# Reshaping a nanobody against a clostridial DUF3006 protein

The surface this nanobody covers is mostly β-strand, with hydrophobic side chains lying among charged ones and a strand edge open to backbone hydrogen bonds. It belongs to a DUF3006 domain-containing protein from Clostridia. Nothing here is assayed; every structure and every effect on binding is a model's prediction.

Target sequence: MNYRVVRIEEDVDFGCEERKEGDPVMAVVRLEDEDGDVKIVLQRDQMLYDRDINEGDRVWFDERQELVK

Starting nanobody: QVQLVESGGGLVQAGGSLRLSCAASGFTFDIYVDAWFRRAPGKEREFVAAITSIYDFPYYTDSVKGRFTISRDHAKNTVSLQMNSLRPEDTAVYYCARLPGNYIALNYRDYDYWGQGTRVTVSA

Folding the sequences together gives this model.
């Protein structure tokens, strides 16, 4: 299924009392599918950067459940 | 067999608090989302809050942010919804639901497993 990236909230820290060295920095990604239904997914910030995934992009999930363009 | 069982509903005055619980049993997958939906009389089920099994990431609908808190007890296989500052508009049957996978869906039709519901009534 193909999604549109509506919003990315980057550099979020979920529930960790203290960030440890090596812990991944996470982003909250708001996706909209073709029917207009919203999905919220947690993804690694670095992965989004490395794959040049930005708001407005169309993306899908690969077999590892990571977003790809 | 897989089962979700809600508890903790009841009658409370506006401004009061309730804590709902959802006990999960029989599931074998480790990556999932638990969500609370609610259905007020004459309305469709609407999304309230969800929490992922990975990182315990919570997400809330705007109308409950700051008032409701979702949490997970991994040892007891339970998800709780702490509801504070309750309003009459929060009156509904509250349902626990589970979706396999790593994303939170806001549409109730995407959820595969459902409890029977617990009634919350908030009086003026």
């Amino acid at each position: 299924m193909n999604y549109r990236v509506v919003r990315i909230e980057e550099d979020v820290d979920f529930g960790c009392e203290e960030r440890k060295e090596g812990d991944p920095v996470m982003a909250v990604v708001r996706l909209e599918d073709e029917d207009g239904d919203v999905k919220i997914v947690l993804q690694r910030d670095q992965m989004l950067y490395d794959r040049d995934i930005n708001e407005g992009d169309r993306v899908w999930f690969d077999e590892r459940q990571e977003l790809v363009k | 067999q897989v089962q979700l069982v809600e508890s903790g509903g009841g009658l409370v005055q506006a401004g009061g608090s309730l804590r709902l619980s959802c006990a999960a049993s029989g599931f074998t997958f480790d990556i999932y989302v638990d969500a609370w939906f609610r259905r007020a009389p004459g309305k469709e089920r609407e999304f309230v809050a969800a929490i992922t099994s990975i990182y315990d990431f919570p997400y809330y609908t705007d109308s409950v942010k700051g008032r409701f808190t979702i949490s997970r007890d991994h040892a007891k296989n339970t998800v709780s919804l702490q509801m504070n500052s309750l309003r009459p508009e929060d009156t509904a049957v509250y349902y626990c639901a589970r979706l396999p996978g790593n994303y939170i869906a806001l549409n109730y039709r995407d959820y595969d497993y459902w409890g029977q519901g617990t009634r919350v009534t908030v009086s003026a």

Numbering runs sequentially along each chain, not by an antibody scheme. Initially, the binder's CDR2 loop covers target Met26, Val28, Arg30, Ile40 and Leu42, while CDR3 follows the target strand from Asp37 to Val41 and reaches Phe61 and Gln65. Each mutant is made from, and compared with, the best design so far, called the template.

## Y59W

True or false: Y59W and the template are predicted to bind about equally? True, and the template stays.

Binder Tyr59 hydrogen-bonds to target Arg30 and rests on Ile40. Tryptophan loses that bond but reaches target Val28 as well as Ile40, so added hydrophobic contact may offset the polar loss.

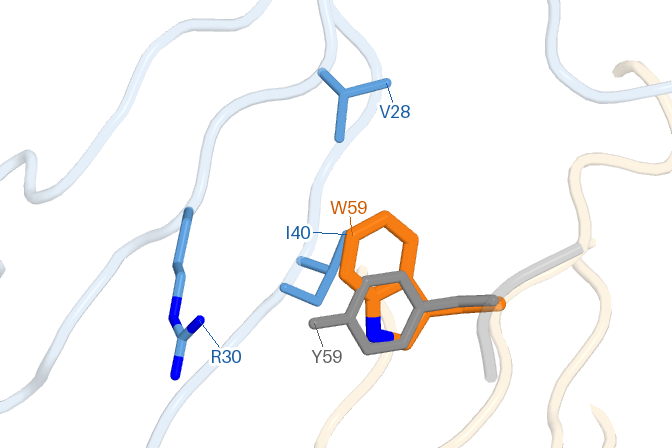
Y59W beside target Val28, Arg30 and Ile40, with the old side chain gray, the new one orange and target residues blue. The close-ups each come from a single predicted structure, whose polar contacts are dashed; the text counts only contacts that most of the models share.

## L106D

Would you agree with a colleague who expects L106D to bind more poorly? The prediction does, by a wide margin.

Leu106 in CDR3 lies against target Val38, and their backbones share a hydrogen bond. Aspartate still touches the valine, but the bond disappears. A charge on this nonpolar spot probably disturbs the strand pairing.

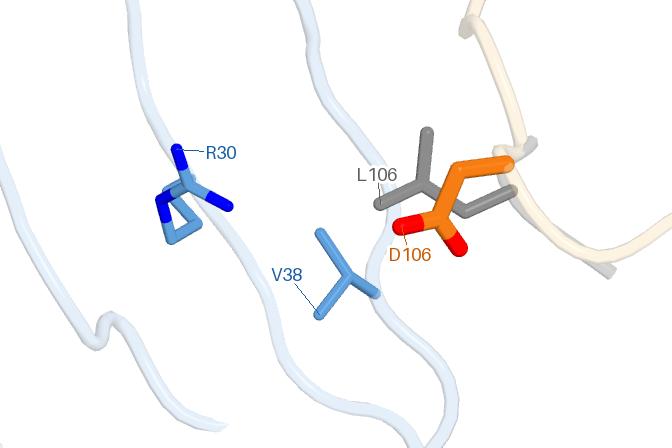
L106D with target Arg30 and Val38.

## F57H+I104E

Is predicted binding gained or reduced with F57H+I104E? Sharply reduced.

Binder Phe57 covers target Val28 and Leu42, while binder Ile104 pairs its backbone with target Ile40. The mutant cannot be placed reliably, so its contacts are unknown. Polar groups may suit this greasy surface poorly, but neither replacement can be blamed alone.

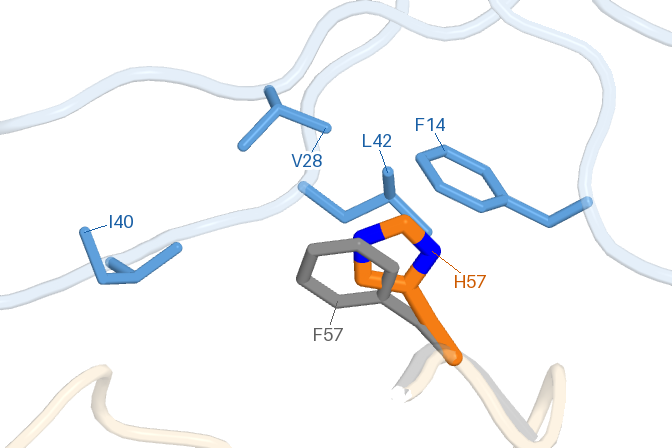
F57H, with the mutant laid onto the template's pose, near target Phe14, Val28, Ile40 and Leu42.

## F57W+I104W

Assume F57W+I104W is introduced. Is binding predicted to drop? Yes, steeply.

The same two binder positions now carry large rings, and again no trustworthy arrangement emerges. Crowding around target Val28, Ile40 and Leu42 is plausible, though there are no contacts to confirm it.

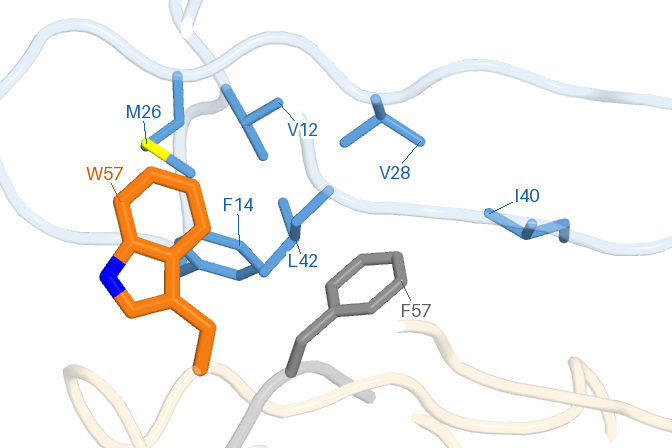
F57W among target Val12, Phe14, Met26, Val28, Ile40 and Leu42.

## Y55L+I104L

Does Y55L+I104L undermine the template's modelled binding? Yes, severely.

Binder Tyr55 lies on target Met26 and Leu42, which leucine only grazes. Binder Leu104 keeps the backbone bond to target Ile40 and adds packing there. The thinner CDR2 contact could explain the loss, but the replacements are not separated.

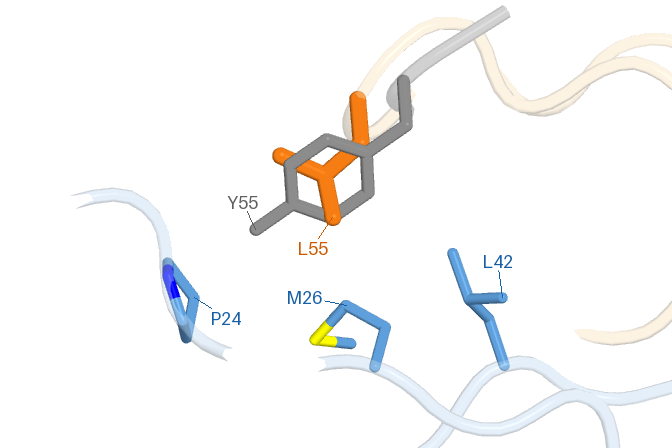
Y55L with target Pro24, Met26 and Leu42.

## Y103E

Suppose we swap in Y103E. Would that upgrade predicted binding? It is more of a wash, and the template stays.

Tyr103 in CDR3 contacts target Lys39, Val41 and Phe61. Glutamate keeps the latter two, while binder Ile104 gains packing on target Ile40. The aromatic ring appears dispensable in this setting.

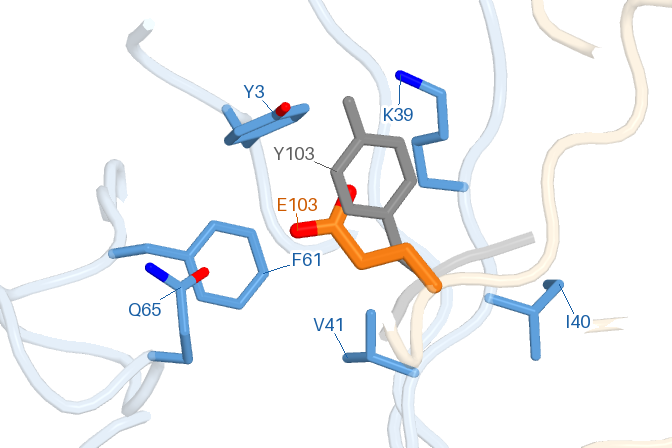
Y103E with target Tyr3, Lys39, Val41 and Phe61.

## I104T

I104T leaves computed binding about level: true or false? False; it binds worse in the model.

Both residues make the backbone bond to target Ile40, so the contacts do not explain the loss. Threonine keeps isoleucine's β-branching but is smaller and more polar, which suggests that hydrophobic character matters here.

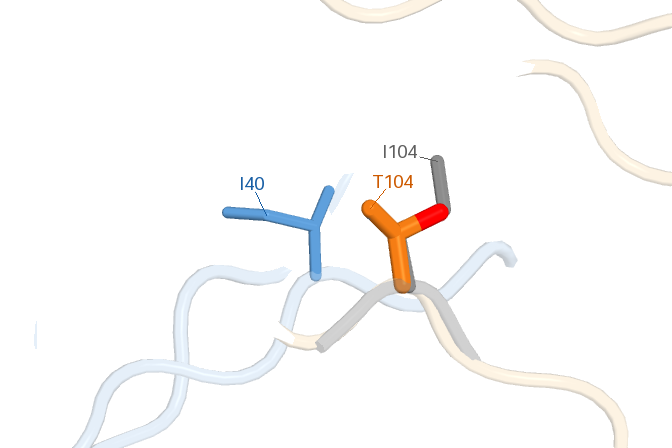
I104T beside target Ile40.

## F57L

A colleague expects F57L to weaken binding. Does the prediction agree? It does.

Leucine at binder position 57 keeps target Leu42 and picks up Phe14 and Met26, but leaves Val28. Binder Ile104 also settles against target Ile40. These additions seemingly cannot replace a flat ring spanning Val28 and Leu42.

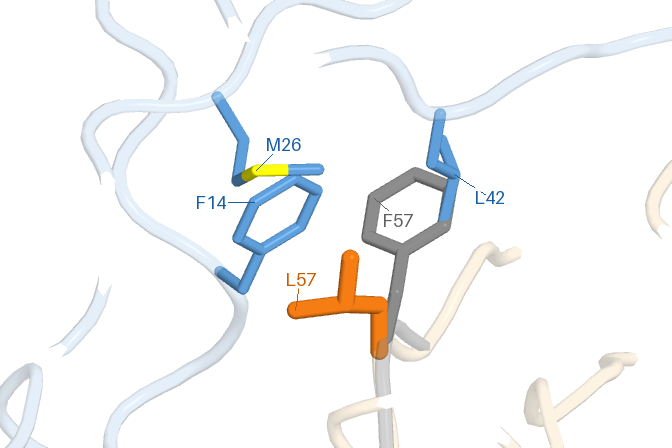
F57L, with the old binder laid onto the new pose, near target Phe14, Met26 and Leu42.

## F57L+Y103D

Does F57L+Y103D raise or lower expected binding? It lowers it greatly.

The binder loses the rings facing target Val28 and Leu42 and target Lys39, Val41 and Phe61, and no dependable complex is found. F57L is unfavorable alone; the larger loss suggests that the short, charged aspartate adds a cost in this combination.

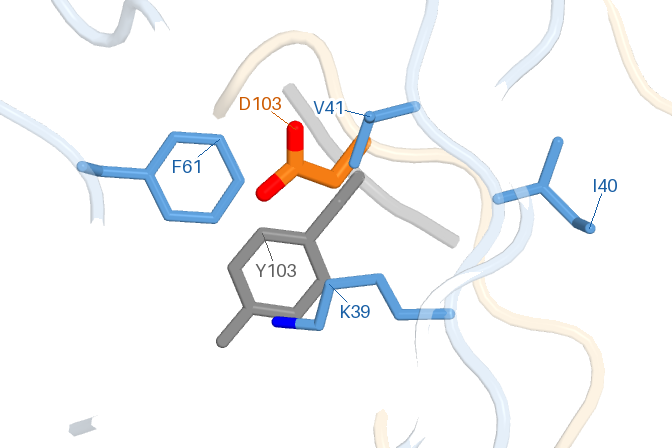
Y103D with target Lys39, Ile40, Val41 and Phe61.

## F57M

With F57M in place, is binding predicted to fall? Yes, it is.

Methionine touches target Phe14 and Leu42, and binder Ile104 gains contact with target Ile40. As with leucine, however, target Val28 is lost to position 57. Hydrophobicity alone seems insufficient without phenylalanine's shape.

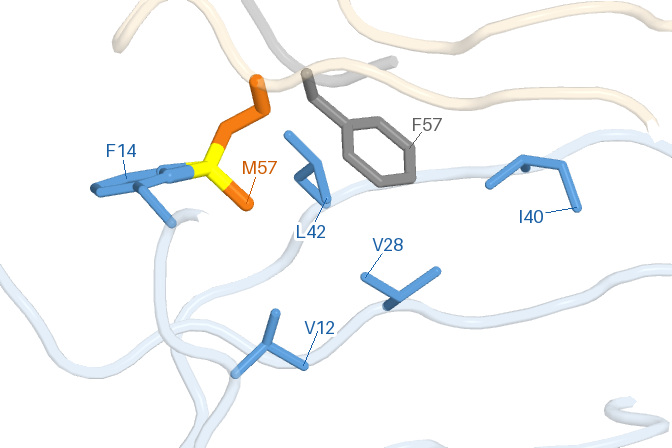
F57M among target Val12, Phe14, Val28, Ile40 and Leu42.

## Y55H+F57G

Does Y55H+F57G erode what the template does well? Yes, predicted binding is far weaker.

Binder His55 keeps target Met26 but loses Leu42, and binder Gly57 leaves Val28 and scarcely reaches Leu42. Binder Tyr59 and Ile104 gain packing on target Val28 and Ile40, respectively. That apparently cannot make up for stripping so much cover from the hydrophobic patch.

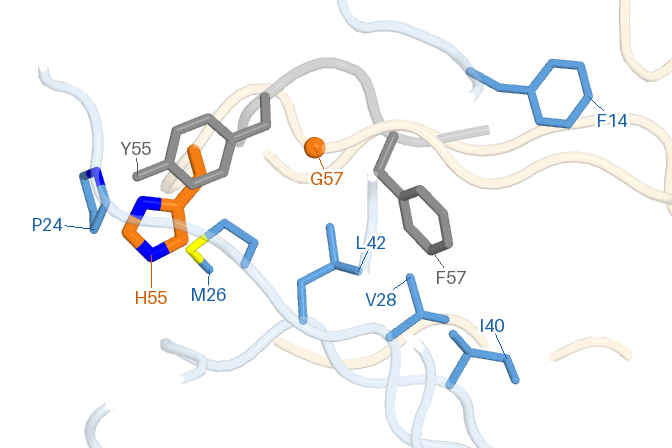
Y55H+F57G with target Phe14, Met26, Val28, Ile40 and Leu42.

## N102L

Would swapping in N102L be an upgrade? No, it is a predicted downgrade.

Asn102 in CDR3 rests against target Gln65, and leucine does the same without finding another partner. It may surrender a polar match with the glutamine for little hydrophobic burial in return.

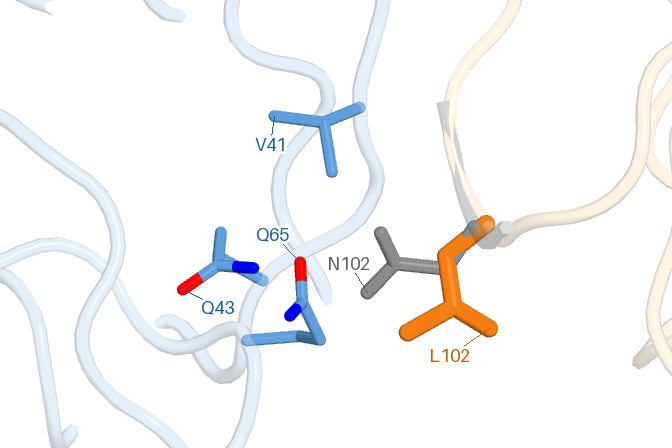
N102L with target Val41, Gln43 and Gln65.

## T52S+Y55K

True or false: T52S+Y55K and the template are modelled to bind about equally? False; the mutant is predicted to bind better and becomes the template.

Neither threonine nor serine at binder position 52 touches the target steadily. Binder Lys55 lies on target Met26 and Leu42 as tyrosine does, plausibly using its long hydrocarbon stem while its charge stays in water. These unchanged partners do not explain the gain, and the credit belongs to the pair.

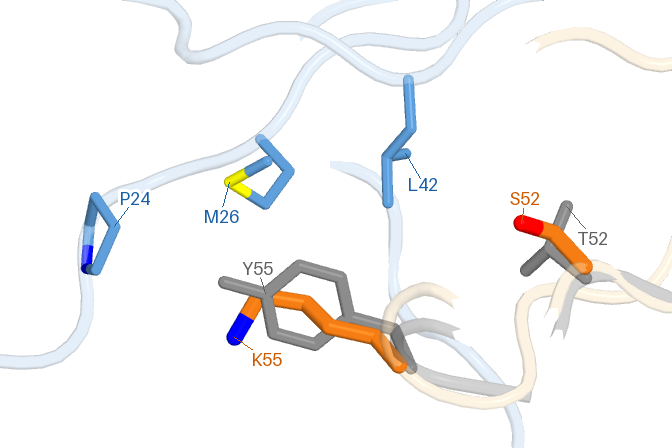
T52S+Y55K with target Pro24, Met26 and Leu42.

## N102V

Is a colleague justified in expecting poorer binding from N102V? No, predicted binding is stronger, and valine joins the template.

In the preceding template, binder Asn102 touches target Gln65 and hydrogen-bonds to its backbone. Valine gives up the bond but contacts target Val41 and Phe61 as well as Gln65. Its compact, branched shape probably fits a hydrophobic spot that leucine misses, although leucine was tried before T52S+Y55K.

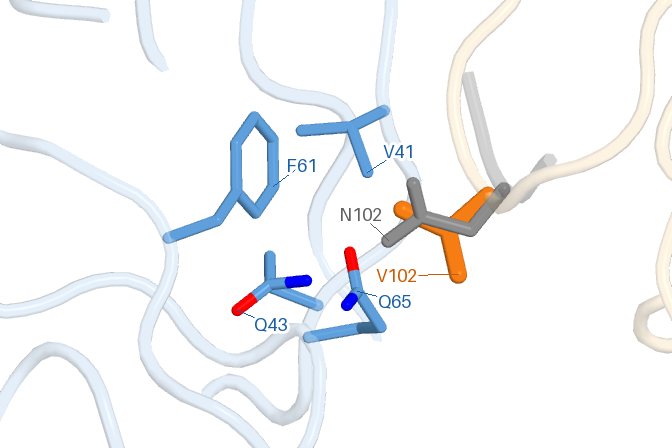
N102V with target Val41, Gln43, Phe61 and Gln65.

## D56G

Is computed binding gained or reduced with D56G? Reduced.

Asp56 in CDR2 has no steady target partner, and glycine only brushes target Cys16, so the contacts say little. Glycine's backbone freedom may loosen the loop that positions binder Lys55 and Phe57.

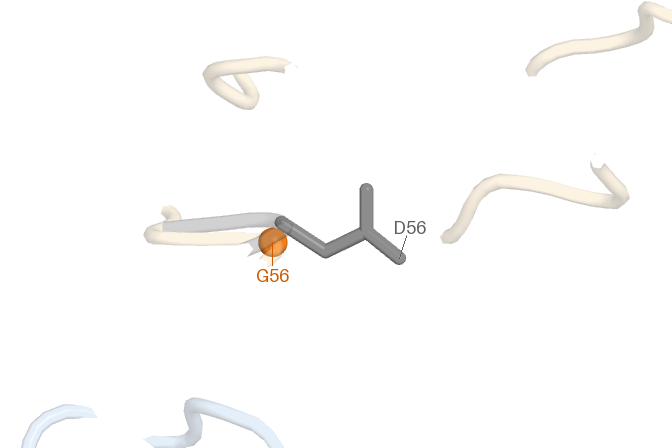
D56G, with no target residue close enough to be drawn.

## Y103F

Assume Y103F is made. Is binding predicted to decline? Yes, it declines.

Phenylalanine keeps the contacts with target Lys39, Val41 and Phe61, leaving no obvious cause. Only the hydroxyl is removed. Since glutamate is tolerated on the starting template, a polar tip with enough reach may be useful at this binder position.

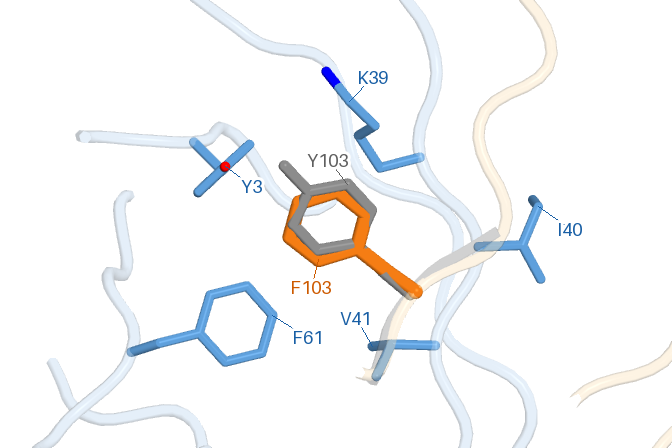
Y103F with target Tyr3, Lys39, Val41 and Phe61.

## G101E

Does G101E undermine the template's predicted binding? No, it builds on it and is carried forward.

Neither glycine nor glutamate at this CDR3 position contacts the target steadily, so any explanation is tentative. Replacing glycine might steady the loop beside binder Val102, or the added charge might act at a distance.

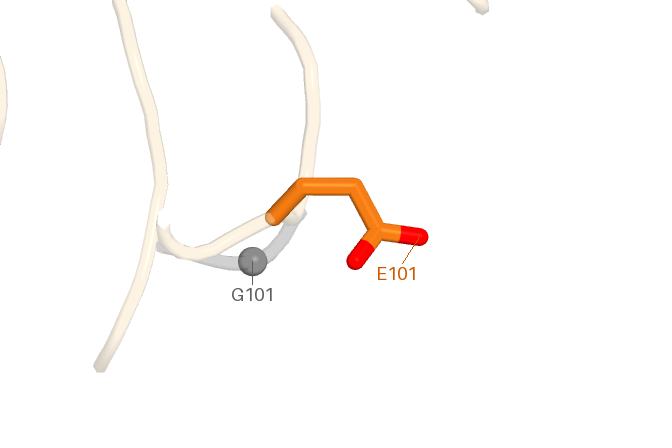
G101E, with no target residue near enough to appear.

## P58M+Y103Q

Suppose someone introduces P58M+Y103Q. Is that an upgrade? No, it is a large predicted downgrade.

Binder Pro58 sits against target Phe14, which methionine hardly reaches. Binder Gln103 retains target Lys39, Val41 and Phe61, yet binder Phe57 loses target Phe14 and binder Val102 loses target Val41. Removing a rigid proline and a broad ring may unsettle both loops, though their shares are unknown.

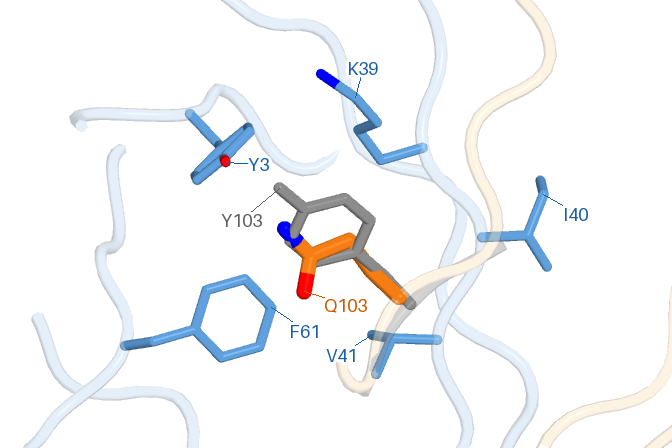
Y103Q with target Tyr3, Lys39, Val41 and Phe61.

## The resulting design and the target's preferences

The best design carries T52S+Y55K+G101E+N102V. It is predicted to bind far better than the starting nanobody, with a confidently modelled interface.

Final sequence: QVQLVESGGGLVQAGGSLRLSCAASGFTFDIYVDAWFRRAPGKEREFVAAISSIKDFPYYTDSVKGRFTISRDHAKNTVSLQMNSLRPEDTAVYYCARLPEVYIALNYRDYDYWGQGTRVTVSA

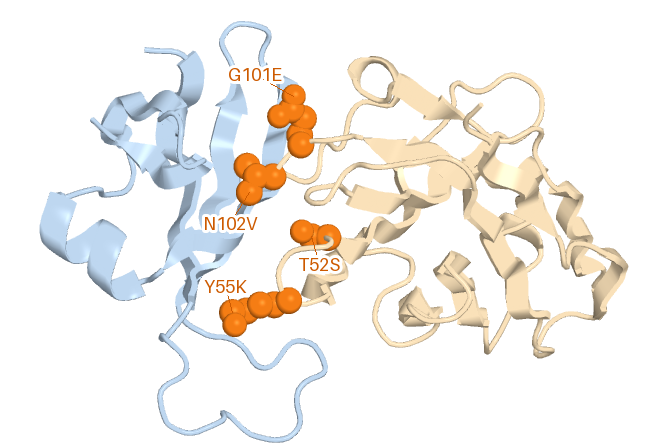
The whole final complex, with the target pale blue, the binder pale orange and side chains that differ from the start as orange spheres.

What does this target want from a binder? The predictions favor a CDR3 paired with its strand edge, through backbone bonds from binder Ile104 and Leu106 to target Ile40 and Val38, with hydrophobic side chains at both binder positions. Beside them, compact Val102 and hydroxyl-bearing Tyr103 cover target Val41 and Phe61. Binder Asn107 hydrogen-bonds to target Asp37 and binder Asp110 forms a salt bridge with target Lys39, though neither is tested by replacement.

In CDR2, the predictions favor Phe57 over target Phe14, Val28, Ile40 and Leu42, and a side chain at 55 long enough to span target Met26 and Leu42. Binder Pro58 stays against target Phe14, and position 59 accepts tyrosine or tryptophan. Away from direct contact, Asp56 and Glu101 both fare better than glycine, and Ser52 is favored together with Lys55.

The predictions argue against aspartate at binder position 106, threonine at 104, phenylalanine at 103, leucine at 102, and aliphatic substitutes for the ring at 57.